Side-chain replacements in a minibinder against segregation and condensation protein B

The target was segregation and condensation protein B from Selenomonadaceae, a protein whose family helps to organize bacterial chromosomes. The sequence used may represent only one domain of it.

Target sequence: MQSLNRAGILEAVLFAAGIPLSVPKLAEIIEAPEWEVQETLTELEHILSERGSGIFLRRSAGGYQLVTHPNAFPWVKKLSEKVQPTLSSSAMETLSIIAYKQPITKQEVEHIRGVRAERSIGRLLELELICEMGRKHVIGRPILYGTTDLFLRAFGLEQIADLPELPEMDDVKDTLDDDQLRLFEEMRAAADVIEHEDGDDDGGADGENVSVFSHNAKD

The site was formed mainly by helices and loops, and presented a mixture of nonpolar and charged side chains. The binder was a minibinder of 64 residues with three helices.

Starting binder sequence: MSEKEFVDLVKRMTPAQREEYIEYLEKEFRAVEKMGGISDQERQERLAELLRKIFLIHLVQLLR

Co-folded model of the target and the binder:
């Protein structure tokens, strides 16, 4: 039976941790100097690469971690049953109203949006991003809606009060100042470099009313 | 950039600029969904941040 070498020890530690570990932390754990840890990490990376491993040693700001190889993701993703919500623009608009104005009725949502909200509310209920919170004490006793714990998790919030302050629109011009325009142009340029070469596609501004946030979760 | 600064930027965009930025964020969302070599936790955090940005842009569009 083969003895466990230093690279195998680091591999075991990184596997068990499941999160990035810094070189100083690794050095503390295996009781070795940082220079030795760094050499051993390089050796581990080489060993994984040489054997064509499905495991990859990733370097990040938080240190080193073991992850699945990027090219294995089409297969690895089949293990995950957690599905991020895919929402049309209509559903996203309805959700934002409910999040900020809850508890709120369908008719109140429709008043703000200017369109019917039955499909959007039905979809949000199906996705469990909103729930029924009771009935409003008025004629007809309409259902009141509010957000769920799943909404908080999907949007990375600990509580509903963590939502950003609601913008006040009456005091703002519809024109970027010079610094804001520069920032916007930088964001566009980054997207163009990654995506755009000599293409005619600069973001598909042809359909103003059509959601571009469509089915991409289950290819 | 803070979320307040992001909201202020979005408030000053034209509708066309907002739609263009939504498309950019949706492309990033799809890229992160399919990105290998990151943990499930890291993926979820990045997806949540992108969803919050898209959510805020839609909110700003509605409240004008």
């Amino acid at each position: 039976m083969q003895s466990l070498n230093r690279a195998g020890i680091l591999e075991a530690v990184l596997f068990a941790a499941g999160i990035p570990l810094s070189v100083p932390k690794l050095a503390e754990i295996i009781e070795a100097p940082e220079w030795e840890v760094q050499e051993t990490l390089t050796e581990l990376e080489h060993i994984l690469s040489e054997r064509g491993s499905g495991i990859f040693l990733r370097r990040s700001a938080g240190g080193y971690q073991l992850v699945t190889h990027p090219n294995a993701f089409p297969w690895v993703k089949k293990l995950s049953e957690k599905v991020q919500p895919t929402l049309s623009s209509s559903a996203m608009e309805t959700l934002s109203i409910i999040a900020y104005k809850q508890p709120i009725t369908k008719q109140e949502v429709e008043h703000i949006r200017g369109v019917r909200a039955e499909r959007s509310i039905g979809r949000l209920l199906e996705l469990e991003l909103i729930c029924e919170m009771g009935r409003k004490h008025v004629i007809g006793r309409p259902i009141l809606y509010g957000t769920t714990d799943l909404f908080l998790r999907a949007f990375g919030l600990e509580q509903i009060a963590d939502l950003p302050e609601l913008p006040e629109m009456d005091d703002v011009k519809d024109t970027l100042d010079d610094d804001q325009l520069r920032l916007f142009e930088e964001m566009r340029a980054a997207a163009d470099v990654i995506e755009h070469e000599d293409g005619d596609d600069d973001g598909g501004a042809d359909g103003e009313n059509v959601s571009v946030f469509s089915h991409n979760a289950k290819d | 950039m803070s979320e307040k600064e992001f909201v202020d930027l979005v408030k000053r965009m034209t509708p066309a600029q907002r739609e263009e930025y939504i498309e950019y964020l949706e492309k990033e969302f799809r890229a992160v969904e399919k990105m290998g070599g990151i943990s499930d936790q890291e993926r979820q955090e990045r997806l949540a941040e992108l969803l919050r940005k898209i959510f805020l842009i839609h909110l700003v569009q509605l409240l004008r």

All structures and binding effects described here were predicted by computation, and none was measured. Each trial made one replacement in the template, meaning the best design up to that point, and was judged against it.

Trial 1. The replacement was F to W at position 29, in the binder's second helix. The starting design could not be placed reliably on the target, so the contacts of F29 were unknown. With this replacement, the complex was predicted to form less readily, and F29 was kept. The variant's placement was also uncertain, leaving no structural explanation for the cost of the larger ring.

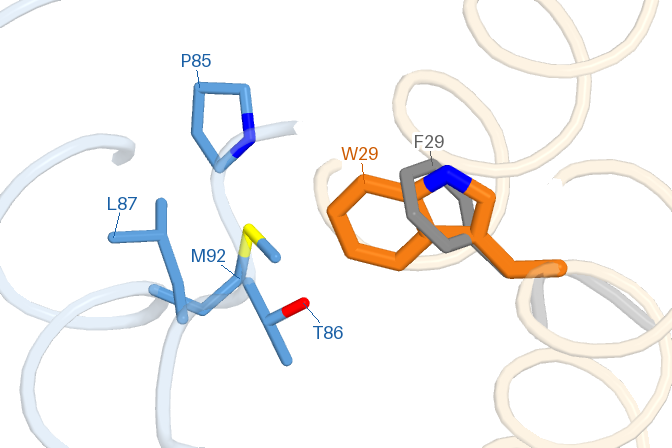
The F to W replacement at position 29, with the old binder laid onto the new pose, showing the old side chain in gray, the new one in orange and target residues P85, T86, L87 and M92 in blue. Each close-up shows one of several predicted models, with close polar atoms joined by dashes; the text counts only contacts that most of the models share.

Trial 2. The third helix received L to I at position 51, where no partners could be assigned to the leucine. In this variant, the predicted interaction with the target was weakened, and the template stood. Isoleucine branches close to the backbone and generally suits helices less well than leucine, which may have contributed, although there was no dependable model of the complex to consult.

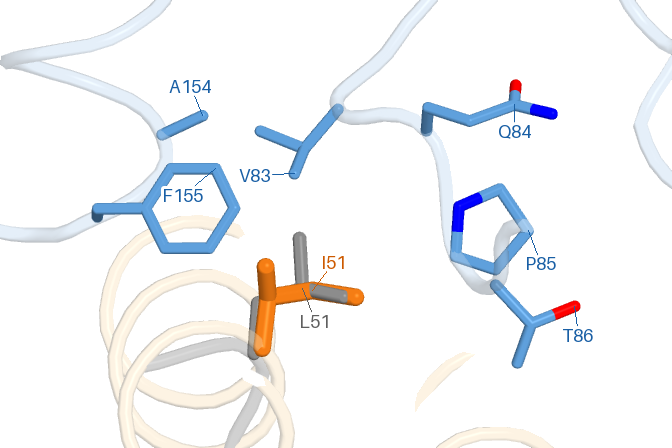
The L to I replacement at position 51, with the old binder overlaid on the new pose, near target residues V83, Q84, A154 and F155.

Trial 3. Near the end of the third helix, the replacement was L to R at position 63, again at a residue of undetermined contacts. Introducing it was predicted to lower binding, so L63 stayed. A nonpolar side chain had become a charged one, but the binder's position remained too uncertain to show why that mattered.

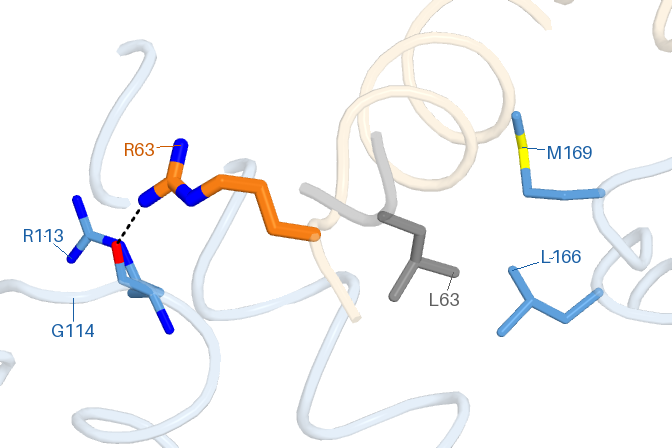
The L to R replacement at position 63, with target residues R113, G114, L166 and M169.

Trial 4. The replacement E to I at position 33 removed a charge from the second helix, where the glutamate's partners were likewise unknown. The resulting complex was expected to form less readily, and the replacement was dropped. The binder still had no settled placement, so contacts could not account for the result.

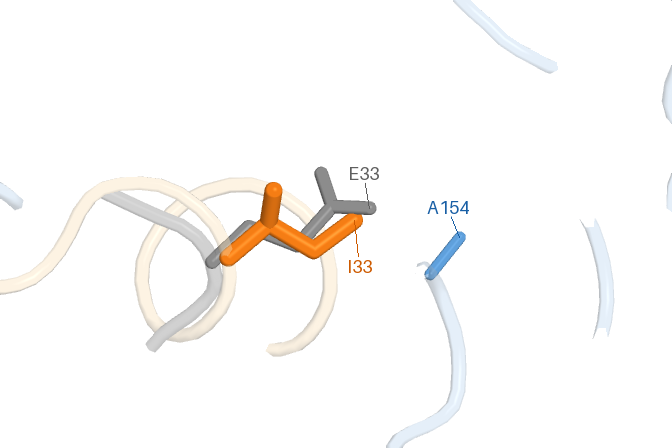
The E to I replacement at position 33, with the old binder overlaid on the new pose, near target residue A154.

Trial 5. Also in the second helix, Y to I at position 24 replaced a tyrosine whose contacts could not be established. In this variant, the modelled interaction was strengthened, and it became the template. The binder could now be placed, with I24 resting against target residues M187, R188 and A191. A compact nonpolar side chain probably fitted the face of this target helix better than a large ring bearing a hydroxyl group.

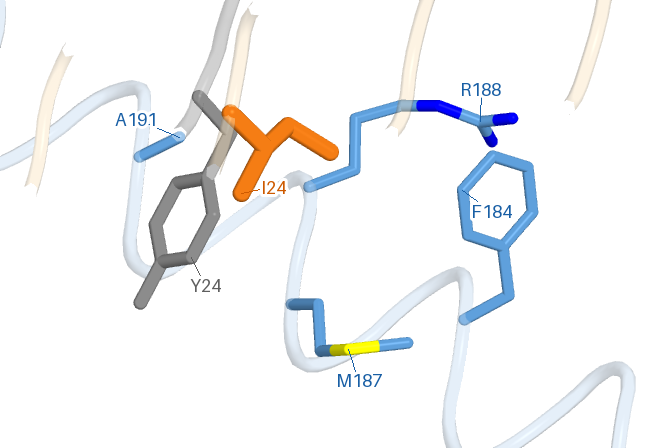
The Y to I replacement at position 24, with target residues F184, M187, R188 and A191.

Trial 6. The replacement was L to Y at position 56, in the third helix, where the leucine only grazed the target's P164. Introducing it was predicted to raise binding, and it was carried forward. Y56 lay against both P164 and P167 in a target loop. Elsewhere, binder F29 met target Q84 and binder D40 formed a hydrogen bond with target S80, while binder R46 approached the like-charged target R58 and binder M1 left target L183. Aromatic rings often stack well on proline, which may explain the gain, though the distant changes could also have contributed.

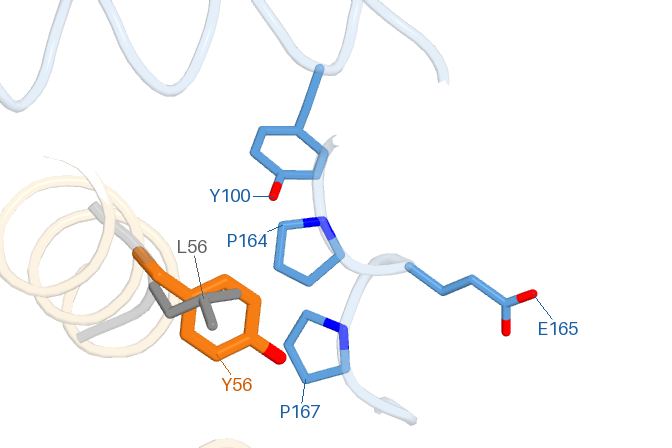
The L to Y replacement at position 56, with target residues Y100, P164, E165 and P167.

Trial 7. Further along that helix, L to Y at position 62 replaced a leucine that touched target residues E93, I97 and R113. With tyrosine there, the complex was predicted to form less readily, and L62 was retained. Y62 kept I97 and R113 but lost E93. The binder also lost the hydrogen bond from D40 to target S80, the salt bridge from E42 to target R58, and the contact of R43 with target F73. The bulkier ring may have displaced the helix enough to loosen its opposite end.

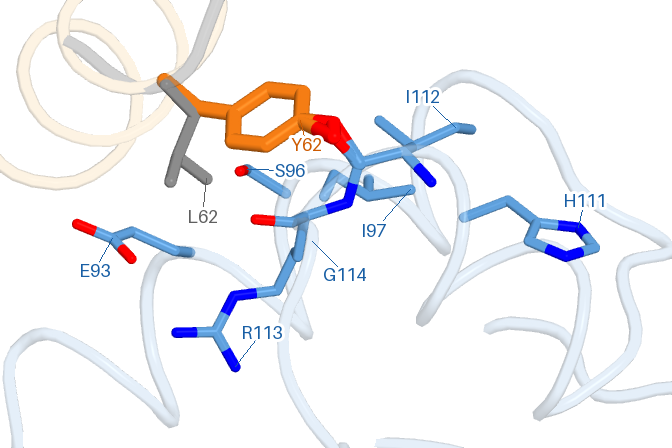
The L to Y replacement at position 62, with target residues including E93, S96, I97 and R113.

Trial 8. The replacement L to A at position 59 shortened a third-helix side chain that lay against target residues S96, Y100 and L166. In this variant, the computed interaction was strengthened, and A59 entered the template. The alanine touched only Y100, but its neighbours gained contacts: binder F55 made a backbone hydrogen bond to target S96, Y56 made a hydrogen bond to the backbone of target E165, and L63 reached target I97. Removing bulk probably let the helix sit more closely. This apparently outweighed the lost contacts of binder K11, H58 and R64 with target V172, S89 and D174, respectively.

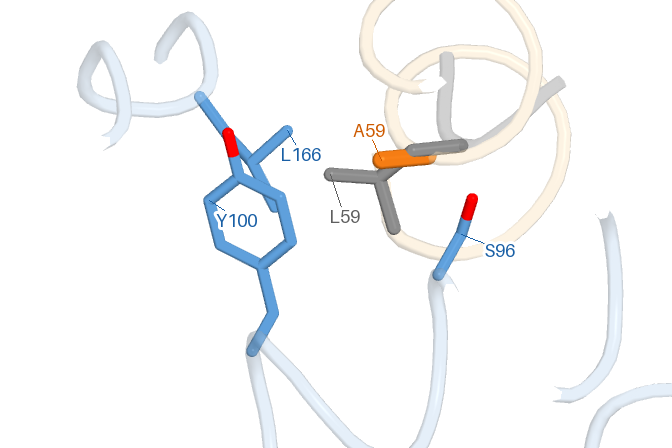
The L to A replacement at position 59, with target residues S96, Y100 and L166.

Trial 9. In the loop between the first two helices, T to I at position 14 replaced a threonine in marginal contact with target D174. Introducing it was predicted to leave binding essentially intact, and the template was unchanged. I14 was just as marginal to D174, suggesting that neither side chain contributed much to the interface.

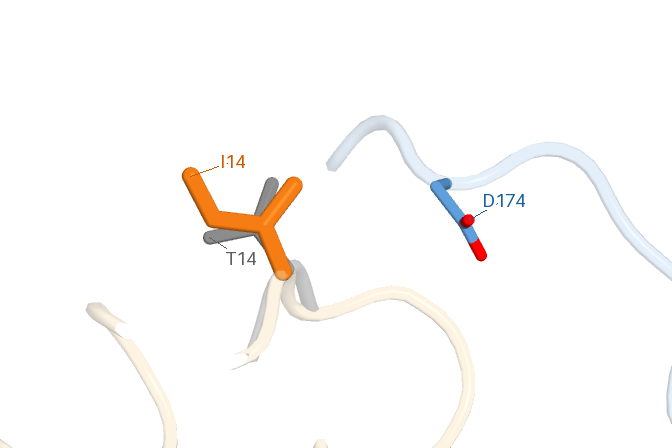
The T to I replacement at position 14, with target residue D174.

Trial 10. The replacement was K to I at position 34, in the second helix, where the lysine brushed target F73. The complex was expected to form less readily, so K34 was kept. I34 found no stable partner, and the binder shifted on the target. Binder K27 exchanged its salt bridge with target E195 for a hydrogen bond to the backbone of A191. The lysine may therefore have helped to orient the helix despite making little direct contact.

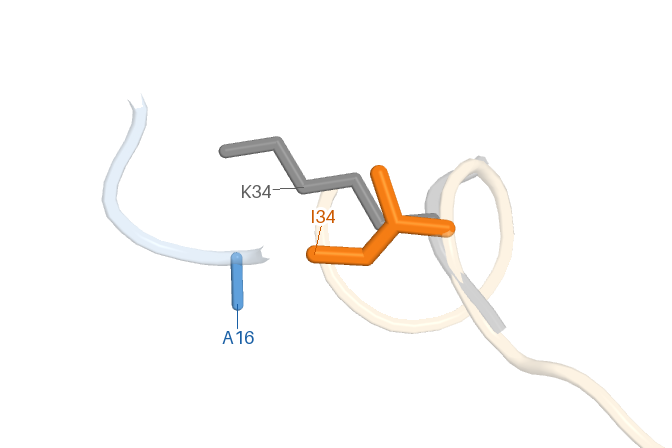
The K to I replacement at position 34, with the old binder overlaid on the new pose, near target residue A16.

Trial 11. In the third helix, H to E at position 58 replaced a histidine that rested on target residues M92 and E93. In this variant, the predicted interaction was weakened, and H58 remained. E58 lost that packing and brought its negative charge close to E93. Repulsion was the likely cause, and a regained contact between binder M1 and target L183 did not compensate.

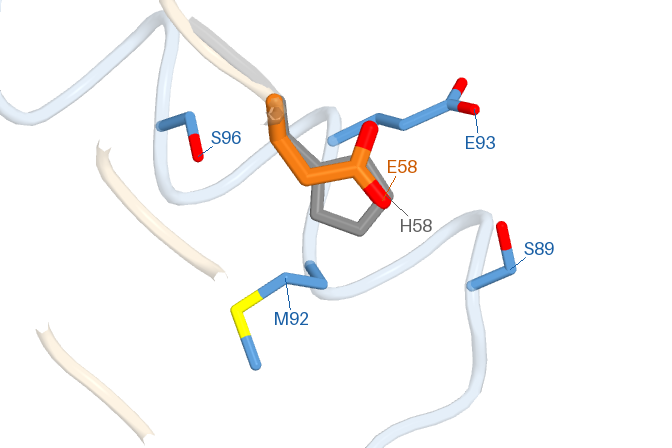
The H to E replacement at position 58, with target residues S89, M92, E93 and S96.

Trial 12. The replacement Y to L at position 56 restored the starting residue. In the template, the tyrosine touched target P164 and L166 and made a hydrogen bond to the backbone of E165. Introducing leucine was predicted to leave binding about the same, and Y56 stayed. L56 kept only P164, and binder E3, D8 and R52 lost contacts with target P164, Q180 and F155, respectively. However, binder V7 now met target P164 and P167, and binder A59 met target L166. These changes may have balanced, implying that the earlier advantage of tyrosine depended on its surroundings, which now included A59.

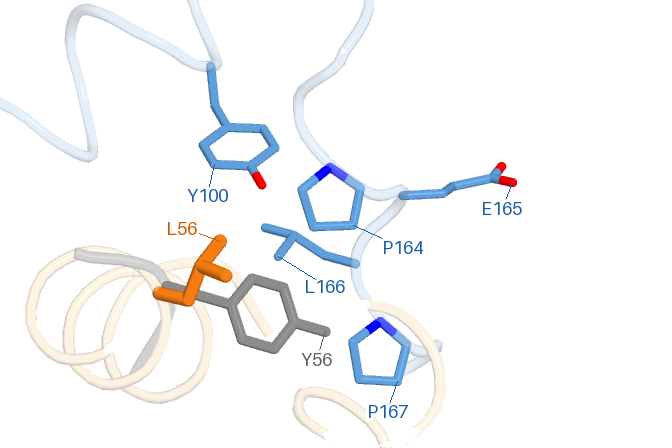
The Y to L replacement at position 56, with target residues Y100, P164, E165, L166 and P167.

Trial 13. The adjacent replacement was F to L at position 55. The phenylalanine lay among target residues M92, L95, S96, A99, Y100, F151, F155 and L163, with a backbone hydrogen bond to S96. With leucine there, the complex was predicted to form far more readily, and this variant became the template. L55 no longer reached A99 or Y100 but kept the other contacts and the hydrogen bond. The contacts alone did not explain so large a gain; plausibly, the smaller side chain fitted this mostly hydrophobic pocket with less crowding.

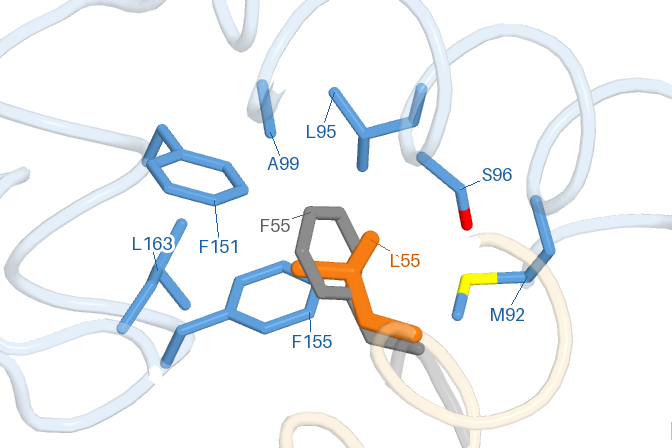
The F to L replacement at position 55, with target residues M92, L95, S96, A99, F151, F155 and L163.

Trial 14. In the loop before the third helix, G to N at position 37 replaced a glycine that skimmed target residues R58, V67, T68, H69 and P70. In this variant, the modelled interaction was roughly preserved, and G37 was retained. N37 made no lasting contact. Binder F29 gained target V212, binder R46 moved away from the like-charged target R58, and binder L55 lost target L163. These small gains and losses may have cancelled.

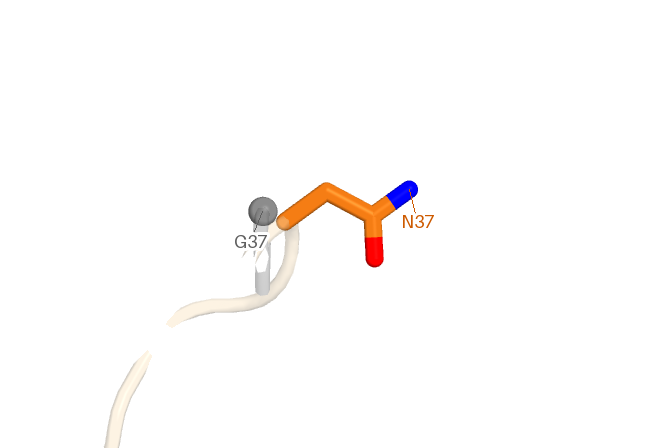
The G to N replacement at position 37, with the old binder overlaid on the new pose and no target residue near enough to draw.

Trial 15. The replacement was V to W at position 60, in the third helix, where the valine touched target P167. Introducing it was predicted to leave binding largely intact, so V60 stayed. W60 spread across target L166, P167 and M169. Binder A59 and R64 also reached L166, the latter with a hydrogen bond to its backbone. However, binder Q44 lost its backbone hydrogen bond to target Q84, and binder L63 left target I97. The larger ring appeared to redistribute contact without a net benefit.

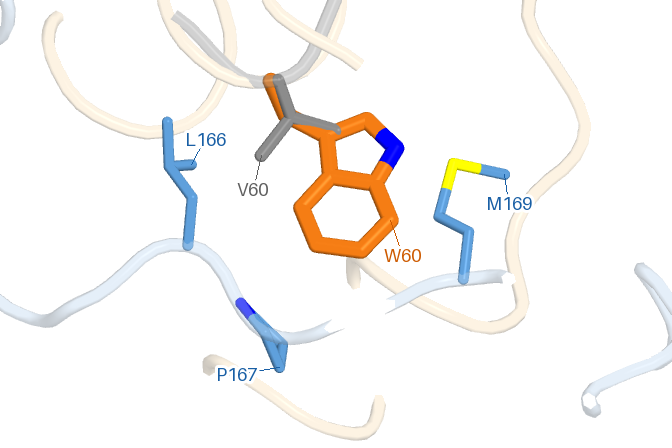
The V to W replacement at position 60, with target residues L166, P167 and M169.

The best design was the template produced in trial 13. It carried Y to I at position 24, F to L at position 55, L to Y at position 56 and L to A at position 59. It was predicted to bind far better than the start, and its interface was modelled with confidence.

Final binder sequence: MSEKEFVDLVKRMTPAQREEYIEILEKEFRAVEKMGGISDQERQERLAELLRKILYIHAVQLLR

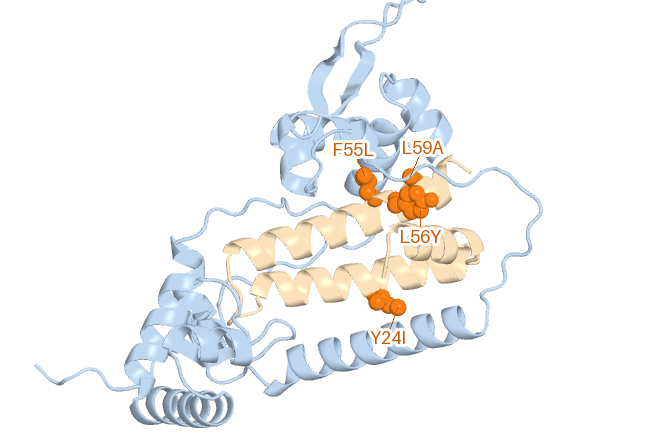
The whole final complex, with the target in pale blue, the binder in pale orange and the side chains that differ from the start as orange spheres.

Overall, the predictions favoured an interface built around the binder's third helix. They preferred leucine to phenylalanine at position 55, in the pocket lined by target M92, L95, F151 and F155, and a small residue at position 59, facing target Y100. Leucines at positions 62 and 63 covered target I97, while position 56, beside target P164, accepted tyrosine or leucine once A59 was present. On the second helix, a compact nonpolar residue at position 24 suited the surface around target M187 and A191. Binder K27, E33 and K34 formed salt bridges with target E195, K82 and D198, respectively, in the final model, which argued for keeping those charges.

The predictions disfavoured aromatic rings at positions 24, 55 and 62, a negative charge at position 58 beside target E93, and isoleucine in place of the charges at positions 33 and 34. W29, I51 and R63 also fared worse, though they were tried only in the starting design. Against this target, predicted binding appeared to depend more on how well a side chain fitted than on how much of the target it touched.